Tuning an antibody against EspC, one side chain at a time

The target is EspC, an excreted virulence factor associated with type VII (ESX) secretion in Actinomycetes. The antibody's site lies mostly on helices, with a few loop residues toward the C-terminal end. All structures and binding outcomes described here are computed predictions, not measurements.

The target sequence, which may be one domain of the protein: MSRASSLAAAADYLSEAVRGLAGAARLLDHAGVLGGADSARDLHGRAESLHTDISLAASVAHRAERPEFYDESGRWVGRTDGTEKS

The starting antibody Fv: VH: QVQLVQSGAEVKKPGSSVKVSCKASGGTLSGKYVHWVRQAPGQGLEWMGIILFGKDTTYYNQRFKGRVTITADESTSTAYMELSSLRSEDTAVYYCARVSDYLEATNILNVWGQGTLVTVSS VL: DIVMTQTPLSLSVTPGQPASISCRSSQSLLTHTGRNRLHWYLQKPGQSPQLLIYEASNRASGVPDRFSGSGSGTDFTLKISRVEAEDVGVYYCMQTRLFPFTFGQGTKLEIK

Modelled complex:
Amino acid sequence: MSRASSLAAAADYLSEAVRGLAGAARLLDHAGVLGGADSARDLHGRAESLHTDISLAASVAHRAERPEFYDESGRWVGRTDGTEKS
Amino acid sequence: QVQLVQSGAEVKKPGSSVKVSCKASGGTLSGKYVHWVRQAPGQGLEWMGIILFGKDTTYYNQRFKGRVTITADESTSTAYMELSSLRSEDTAVYYCARVSDYLEATNILNVWGQGTLVTVSS
Amino acid sequence: DIVMTQTPLSLSVTPGQPASISCRSSQSLLTHTGRNRLHWYLQKPGQSPQLLIYEASNRASGVPDRFSGSGSGTDFTLKISRVEAEDVGVYYCMQTRLFPFTFGQGTKLEIK
């Protein structure tokens, strides 16, 4: 498993955490549990920050590991099935 | 419920810079992402970059690397996009966008500013 | 960058008839957790884009049920079961799987 693949998978799981925390905050607001809702929003912000950092790292790693799939403008020119060249 | 209001249209000369503002009202920006998207006349949408309020974390589309700077001022709930070394090809409507406060999915742009026309002409 | 290809680029439809727009990506948009990072926007004349469909198949709030999205991985479809005059505009697919985020070229829908 490549570094890019591991980072992408981690980002995917982090996006589910972000989704769960957003939902929790909304429902706690509705229920009037304002301290819990504030805590959920704080965790949501931190999870969203981590998700973005890891997503960016995944994109950078993907580009660095597969430079042959990108042209000089950074546009992806590889195959849709991810078949490696050579 | 959150609204994004952008600064007014601008006319600029080639080689100059432009700074477009995007002010949020009706919600908080802390811990929220703002995206910038542009559209040249008669053309499609082009994603420019993203900023996280509070941490200054940014990512820019490399097509603009070195020319675009996205910043945020939490005290005024305002994001900014500055594009330097303007060319005629930079004539476009510039949009800011973000997710609404309660949509349970990442990177969904369901709140958009009204757009800011930037015209670059000699 | 992930290339997003829309077909057709232009579509002229009689009111009440169905319409279908295809979006294909150069890489899979399916996440490790089973989500498709593909979204559909409509830009009506003179307006900002508006979200229609997120994550391939979820209608955004206030979007009529005549709009539906389907597909997974690299092939996605937006369908309008009965086109109305208010549906005129340019439709864009957008991927949020990999930075930088990218849009399809757009599909202009007109009433004939």

Residues are numbered sequentially along each chain, and antibody residues are marked VH or VL. Each trial makes one substitution in the incumbent, the best design so far, and is judged against it.

1. Problem: VH Thr106, in CDR-H3, rests against target Ser15, Val18 and His51. What does p.Thr106Val do? Solution: It is expected to help, and the variant becomes the incumbent. Valine keeps the same neighbours. It has nearly threonine's shape, with a methyl in place of the hydroxyl, which probably suits the nonpolar surface around target Val18.

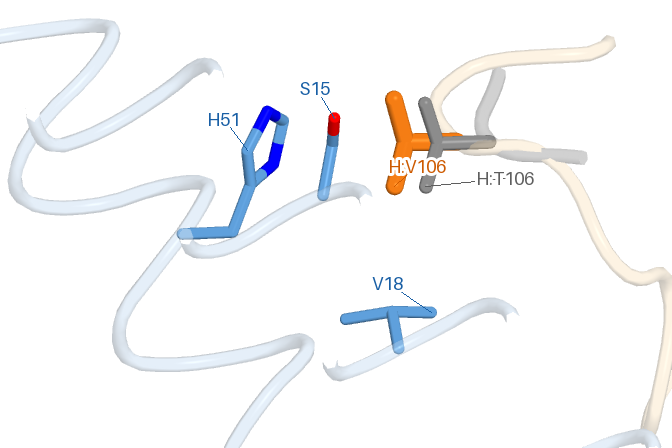
VH p.Thr106Val, with the old side chain in gray, the new one in orange, and target Ser15, Val18 and His51 in blue. Only one of the repeated predictions is pictured each time, with dashes for its possible hydrogen bonds; only those that persist from model to model count as bonds in the text.

2. Problem: VL His32, in CDR-L1, touches target Ala8, Ala9 and Asp12, hydrogen bonding to the aspartate through both backbone and side chain. How does p.His32Ala fare? Solution: It scores about level with the incumbent, which stays. Alanine still touches target Ala9 and Asp12 and keeps the backbone bond, so the ring seems to add little.

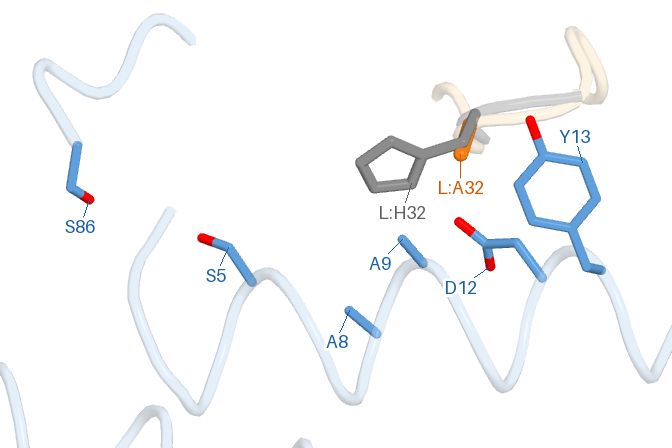
VL p.His32Ala near target Ala8, Ala9, Asp12 and Tyr13.

3. Problem: VL Arg97, in CDR-L3, forms a salt bridge with target Asp12. What follows from p.Arg97Lys, which keeps the charge? Solution: Little change is expected, and arginine is retained. Lysine finds no lasting contact with the target, suggesting that this salt bridge is dispensable, perhaps because CDR-L1 also engages the aspartate.

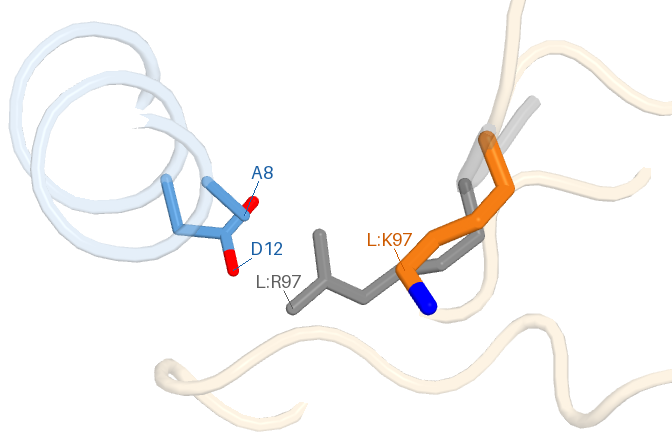
VL p.Arg97Lys with target Ala8 and Asp12.

4. Problem: VH Val106 sits against target Ser15, Val18 and His51. What happens when p.Val106Ile adds a carbon? Solution: The variant scores below the incumbent, so valine stays. Isoleucine meets the same residues, and VL Arg37 gains a salt bridge to target Asp12. These contacts do not explain the drop, though the spot may best fit a side chain of valine's size.

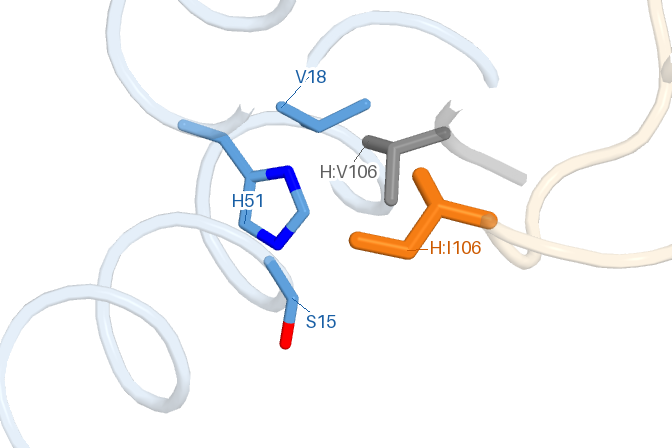
VH p.Val106Ile beside target Ser15, Val18 and His51.

5. Problem: VL Arg35, in CDR-L1, makes a salt bridge with target Glu16 while lying against the like-charged target Arg19. What is the effect of p.Arg35Tyr? Solution: The two designs score about the same, and the incumbent stands. Tyrosine leans on target Arg19, while VL Gln27 loses touch with target Trp76. Removing an attraction and a repulsion together may roughly cancel out.

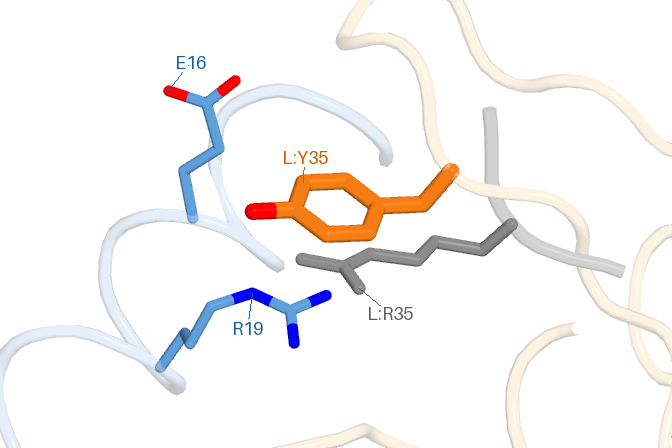
VL p.Arg35Tyr with target Glu16 and Arg19.

6. Problem: VH Ile50, in CDR-H2, only grazes target Thr52. How does p.Ile50Asp compare? Solution: It scores far below the incumbent and is discarded. The complex cannot be modelled reliably, so there are no new contacts to interpret. One possibility is that isoleucine supports the antibody's own loops, in a sheltered place where a charge is costly.

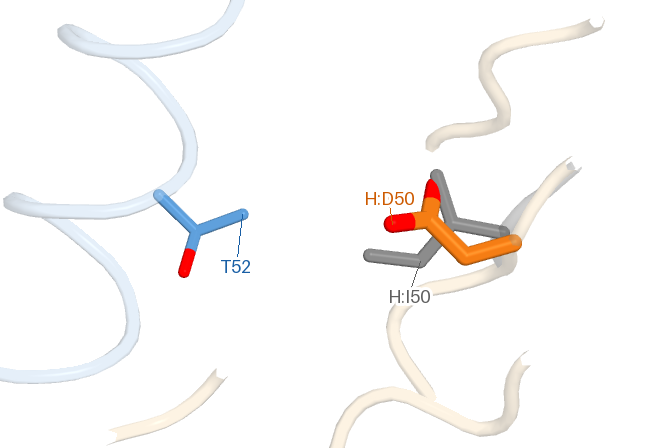
VH p.Ile50Asp near target Thr52, with the variant laid onto the earlier design's pose.

7. Problem: VH Leu52, also in CDR-H2, makes faint contact with target Ser49. What comes of p.Leu52Arg? Solution: This variant scores above the incumbent and replaces it. Arginine forms a salt bridge with target Asp53, and the backbone of VH Gly31 gains a hydrogen bond to target Ser49. The long, positive side chain probably helps by reaching an acid that leucine cannot pair with.

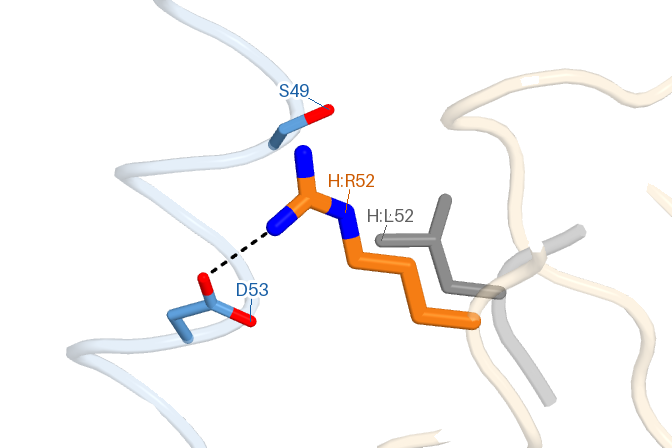
VH p.Leu52Arg with target Ser49 and Asp53.

8. Problem: VH Asn107, in CDR-H3, brushes target His51 and Thr52. What does the nonpolar substitution p.Asn107Ile bring? Solution: It is expected to hurt and is not kept. Isoleucine makes fuller contact with target His51, so closer packing alone is not enough. The contacts leave the loss unexplained, but asparagine may favor the loop's shape.

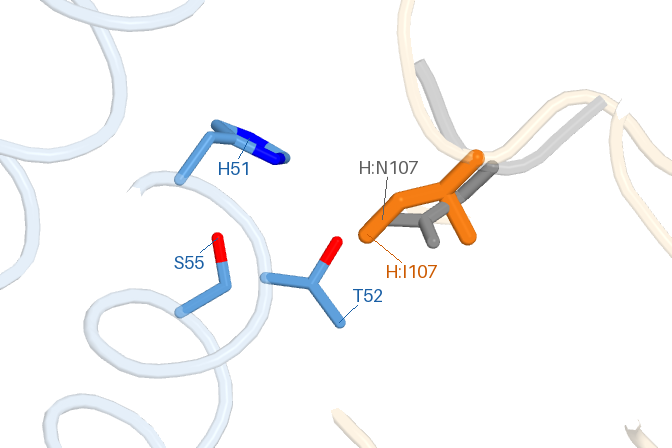
VH p.Asn107Ile near target His51, Thr52 and Ser55.

9. Problem: VH Asn107 still lightly touches target His51 and Thr52. What about a polar replacement, p.Asn107Thr? Solution: This also scores below the incumbent, and asparagine remains. Threonine skims target His51, VH Lys55 loses its salt bridge to target Asp53, and VL Arg37 comes near the like-charged target Arg19. Threonine and isoleucine both branch next to the backbone, which this loop may tolerate poorly.

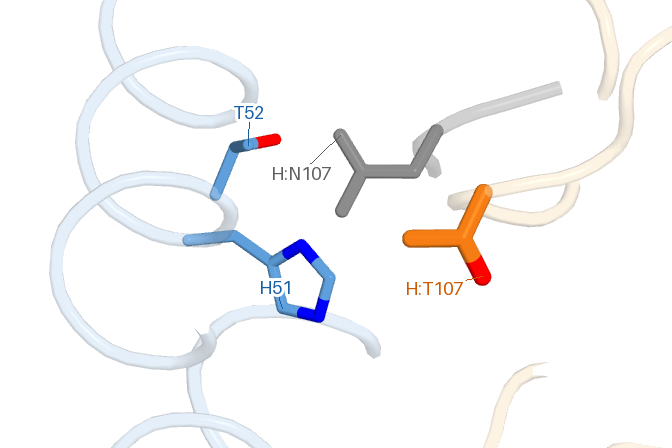
VH p.Asn107Thr with target His51 and Thr52.

10. Problem: VL Leu98, in CDR-L3, lies against target Ser59 and His62. How does the design respond to p.Leu98Asp? Solution: The substitution is expected to hurt and is dropped. Aspartate scarcely reaches target Ser59, VL Phe99 loses its backbone hydrogen bond to that serine, and VH Tyr59 parts from target Val60. A short, charged side chain seems to unsettle neighbouring contacts.

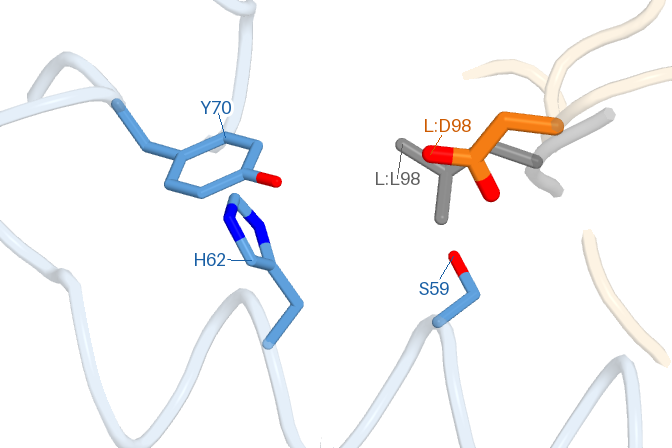
VL p.Leu98Asp near target Ser59, His62 and Tyr70.

11. Problem: With VL Leu98 against target Ser59 and His62, where does p.Leu98Gln land? Solution: It comes out about even, leaving the incumbent in place. Glutamine touches both residues only lightly. Leucine's close fit therefore looks optional, and aspartate's trouble more likely comes from its charge or shorter reach than from polarity alone.

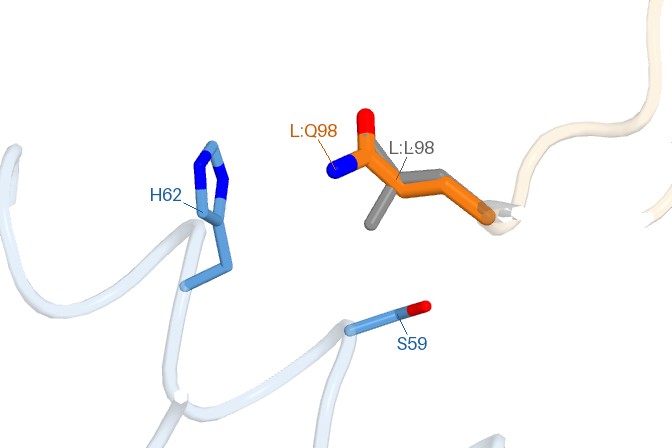
VL p.Leu98Gln with target Ser59 and His62, the old binder laid onto the new pose.

12. Problem: VH Tyr33, in CDR-H1, covers target Ser49 and Thr52, and hydrogen bonds to that serine's backbone and to target Asp53. What does p.Tyr33Leu change? Solution: The variant scores below the incumbent, so tyrosine stays. Leucine keeps only the contact with target Thr52. VH Gly31 and Leu103 lose their backbone bonds to the target, and VH Tyr59 leaves target Val60. Tyrosine's ring and hydroxyl probably hold this side of the interface together.

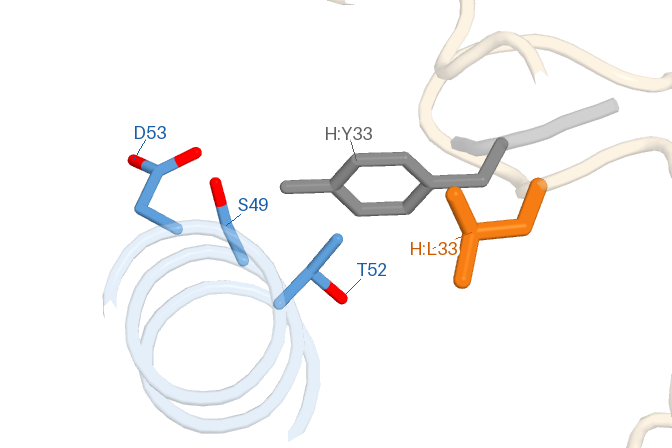
VH p.Tyr33Leu beside target Ser49, Thr52 and Asp53.

13. Problem: VH Glu104, in CDR-H3, rests on target Arg19. How does an aromatic ring do here, in p.Glu104Phe? Solution: It is expected to make little difference and is not adopted. Phenylalanine spreads across target Arg19, Ala22, Gly23 and Arg26, and VH Tyr59 gains a hydrogen bond to target Arg63. Giving up an acid near arginines, along with the bridge from VH Lys55 to target Asp53, may offset those gains.

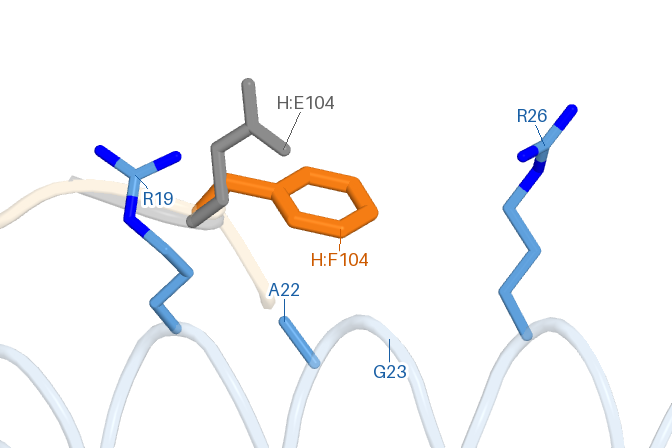
VH p.Glu104Phe with target Arg19, Ala22, Gly23 and Arg26.

14. Problem: VH Arg52 pairs with target Asp53 in a salt bridge. What results from p.Arg52Thr? Solution: The change is expected to hurt, and arginine is kept. Threonine has no stable target partner. VH Lys55 gains a hydrogen bond to target Ser49, but VH Gly31 loses its own, and VH Tyr33 loses its bond to target Asp53. Arginine outscores both leucine and threonine, pointing to charge and reach.

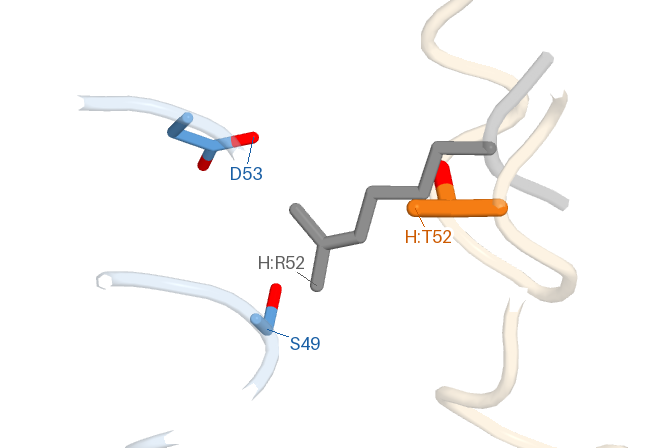
VH p.Arg52Thr near target Ser49 and Asp53.

15. Problem: VH Leu103, in CDR-H3, hydrogen bonds through its backbone to target His44. How does p.Leu103Ser fare? Solution: It scores above the incumbent and is carried forward. Serine makes the same backbone bond, so the contacts do not account for the gain. A small polar residue may be more comfortable where leucine has no target surface to cover.

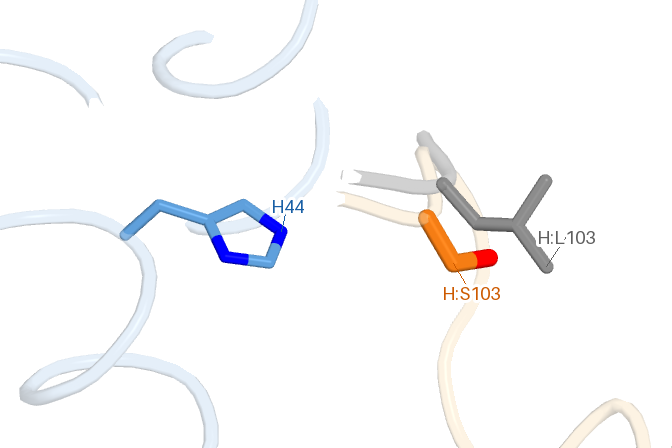
VH p.Leu103Ser with target His44.

16. Problem: VH Tyr102, in CDR-H3, leans on target Arg41. What does the larger ring of p.Tyr102Trp do? Solution: The prediction hardly moves, and the incumbent holds. Tryptophan lies on the same arginine, while VH Lys55 loses its bridge to target Asp53. Either aromatic face can plausibly partner the arginine's positive charge.

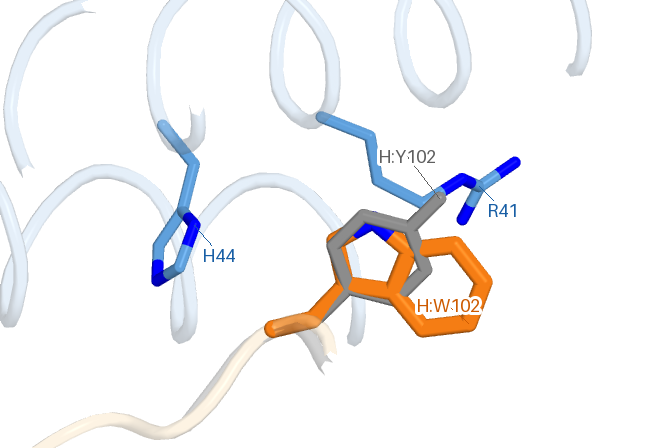
VH p.Tyr102Trp near target Arg41 and His44.

17. Problem: VL Leu98 contacts target Ser59 and His62. What happens with its isomer, in p.Leu98Ile? Solution: The variant scores roughly alongside the incumbent, and leucine stays. Isoleucine just brushes target Ser59, and the bridge from VH Lys55 to target Asp53 is again lost. As with glutamine, an uncharged replacement seems acceptable despite looser contact.

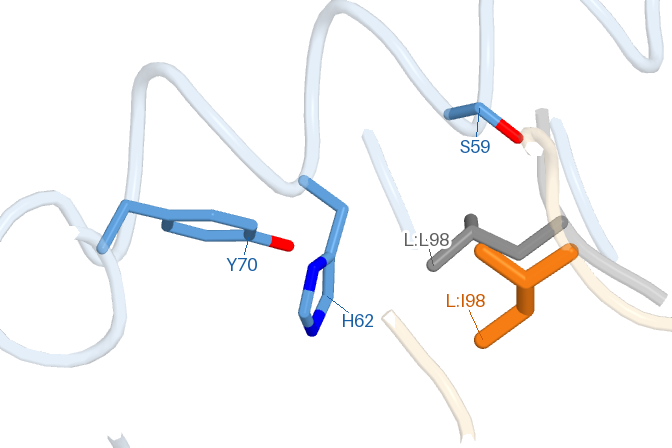
VL p.Leu98Ile with target Ser59, His62 and Tyr70.

The best design is the incumbent from trial 15, which carries p.Leu52Arg, p.Leu103Ser and p.Thr106Val, all in VH. It scores far above the starting design, and its interface is predicted with confidence.

The final sequence: VH: QVQLVQSGAEVKKPGSSVKVSCKASGGTLSGKYVHWVRQAPGQGLEWMGIIRFGKDTTYYNQRFKGRVTITADESTSTAYMELSSLRSEDTAVYYCARVSDYSEAVNILNVWGQGTLVTVSS VL: DIVMTQTPLSLSVTPGQPASISCRSSQSLLTHTGRNRLHWYLQKPGQSPQLLIYEASNRASGVPDRFSGSGSGTDFTLKISRVEAEDVGVYYCMQTRLFPFTFGQGTKLEIK

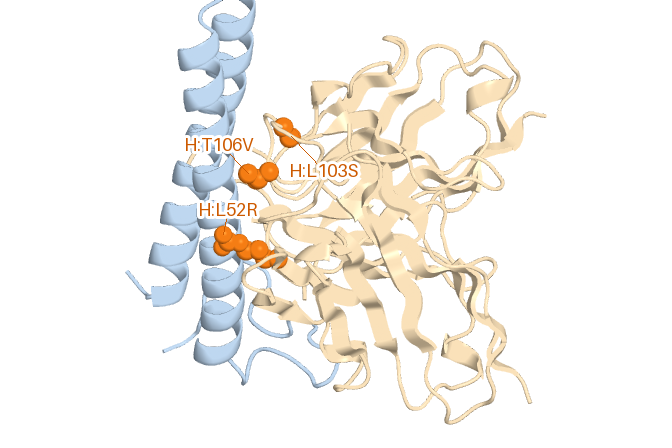
The final complex, with the target in pale blue, the binder in pale orange, and side chains that differ from the start as orange spheres.

Against EspC, the predictions favor a long, positive side chain at VH 52 and a tyrosine at VH 33, both engaging target Asp53. In CDR-H3 they favor compact, nonpolar valine at VH 106 against target Ser15, Val18 and His51, along with small, polar serine at VH 103 and asparagine at VH 107. Either tyrosine or tryptophan serves at VH 102.

In the model, CDR-L1 meets target Asp12 and Glu16, and VL Phe99 lies along target Ser55, Leu56 and Ser59. VL 32, 35, 97 and 98 each tolerate some change, though none of the replacements tried improves the design.

The predictions disfavor aspartate at VL 98 and especially at VH 50, isoleucine or threonine at VH 107, isoleucine at VH 106, and leucine at VH 33. Extra contact alone, as with phenylalanine at VH 104, brings no expected gain. They favor matching each side chain's charge and size to its surroundings.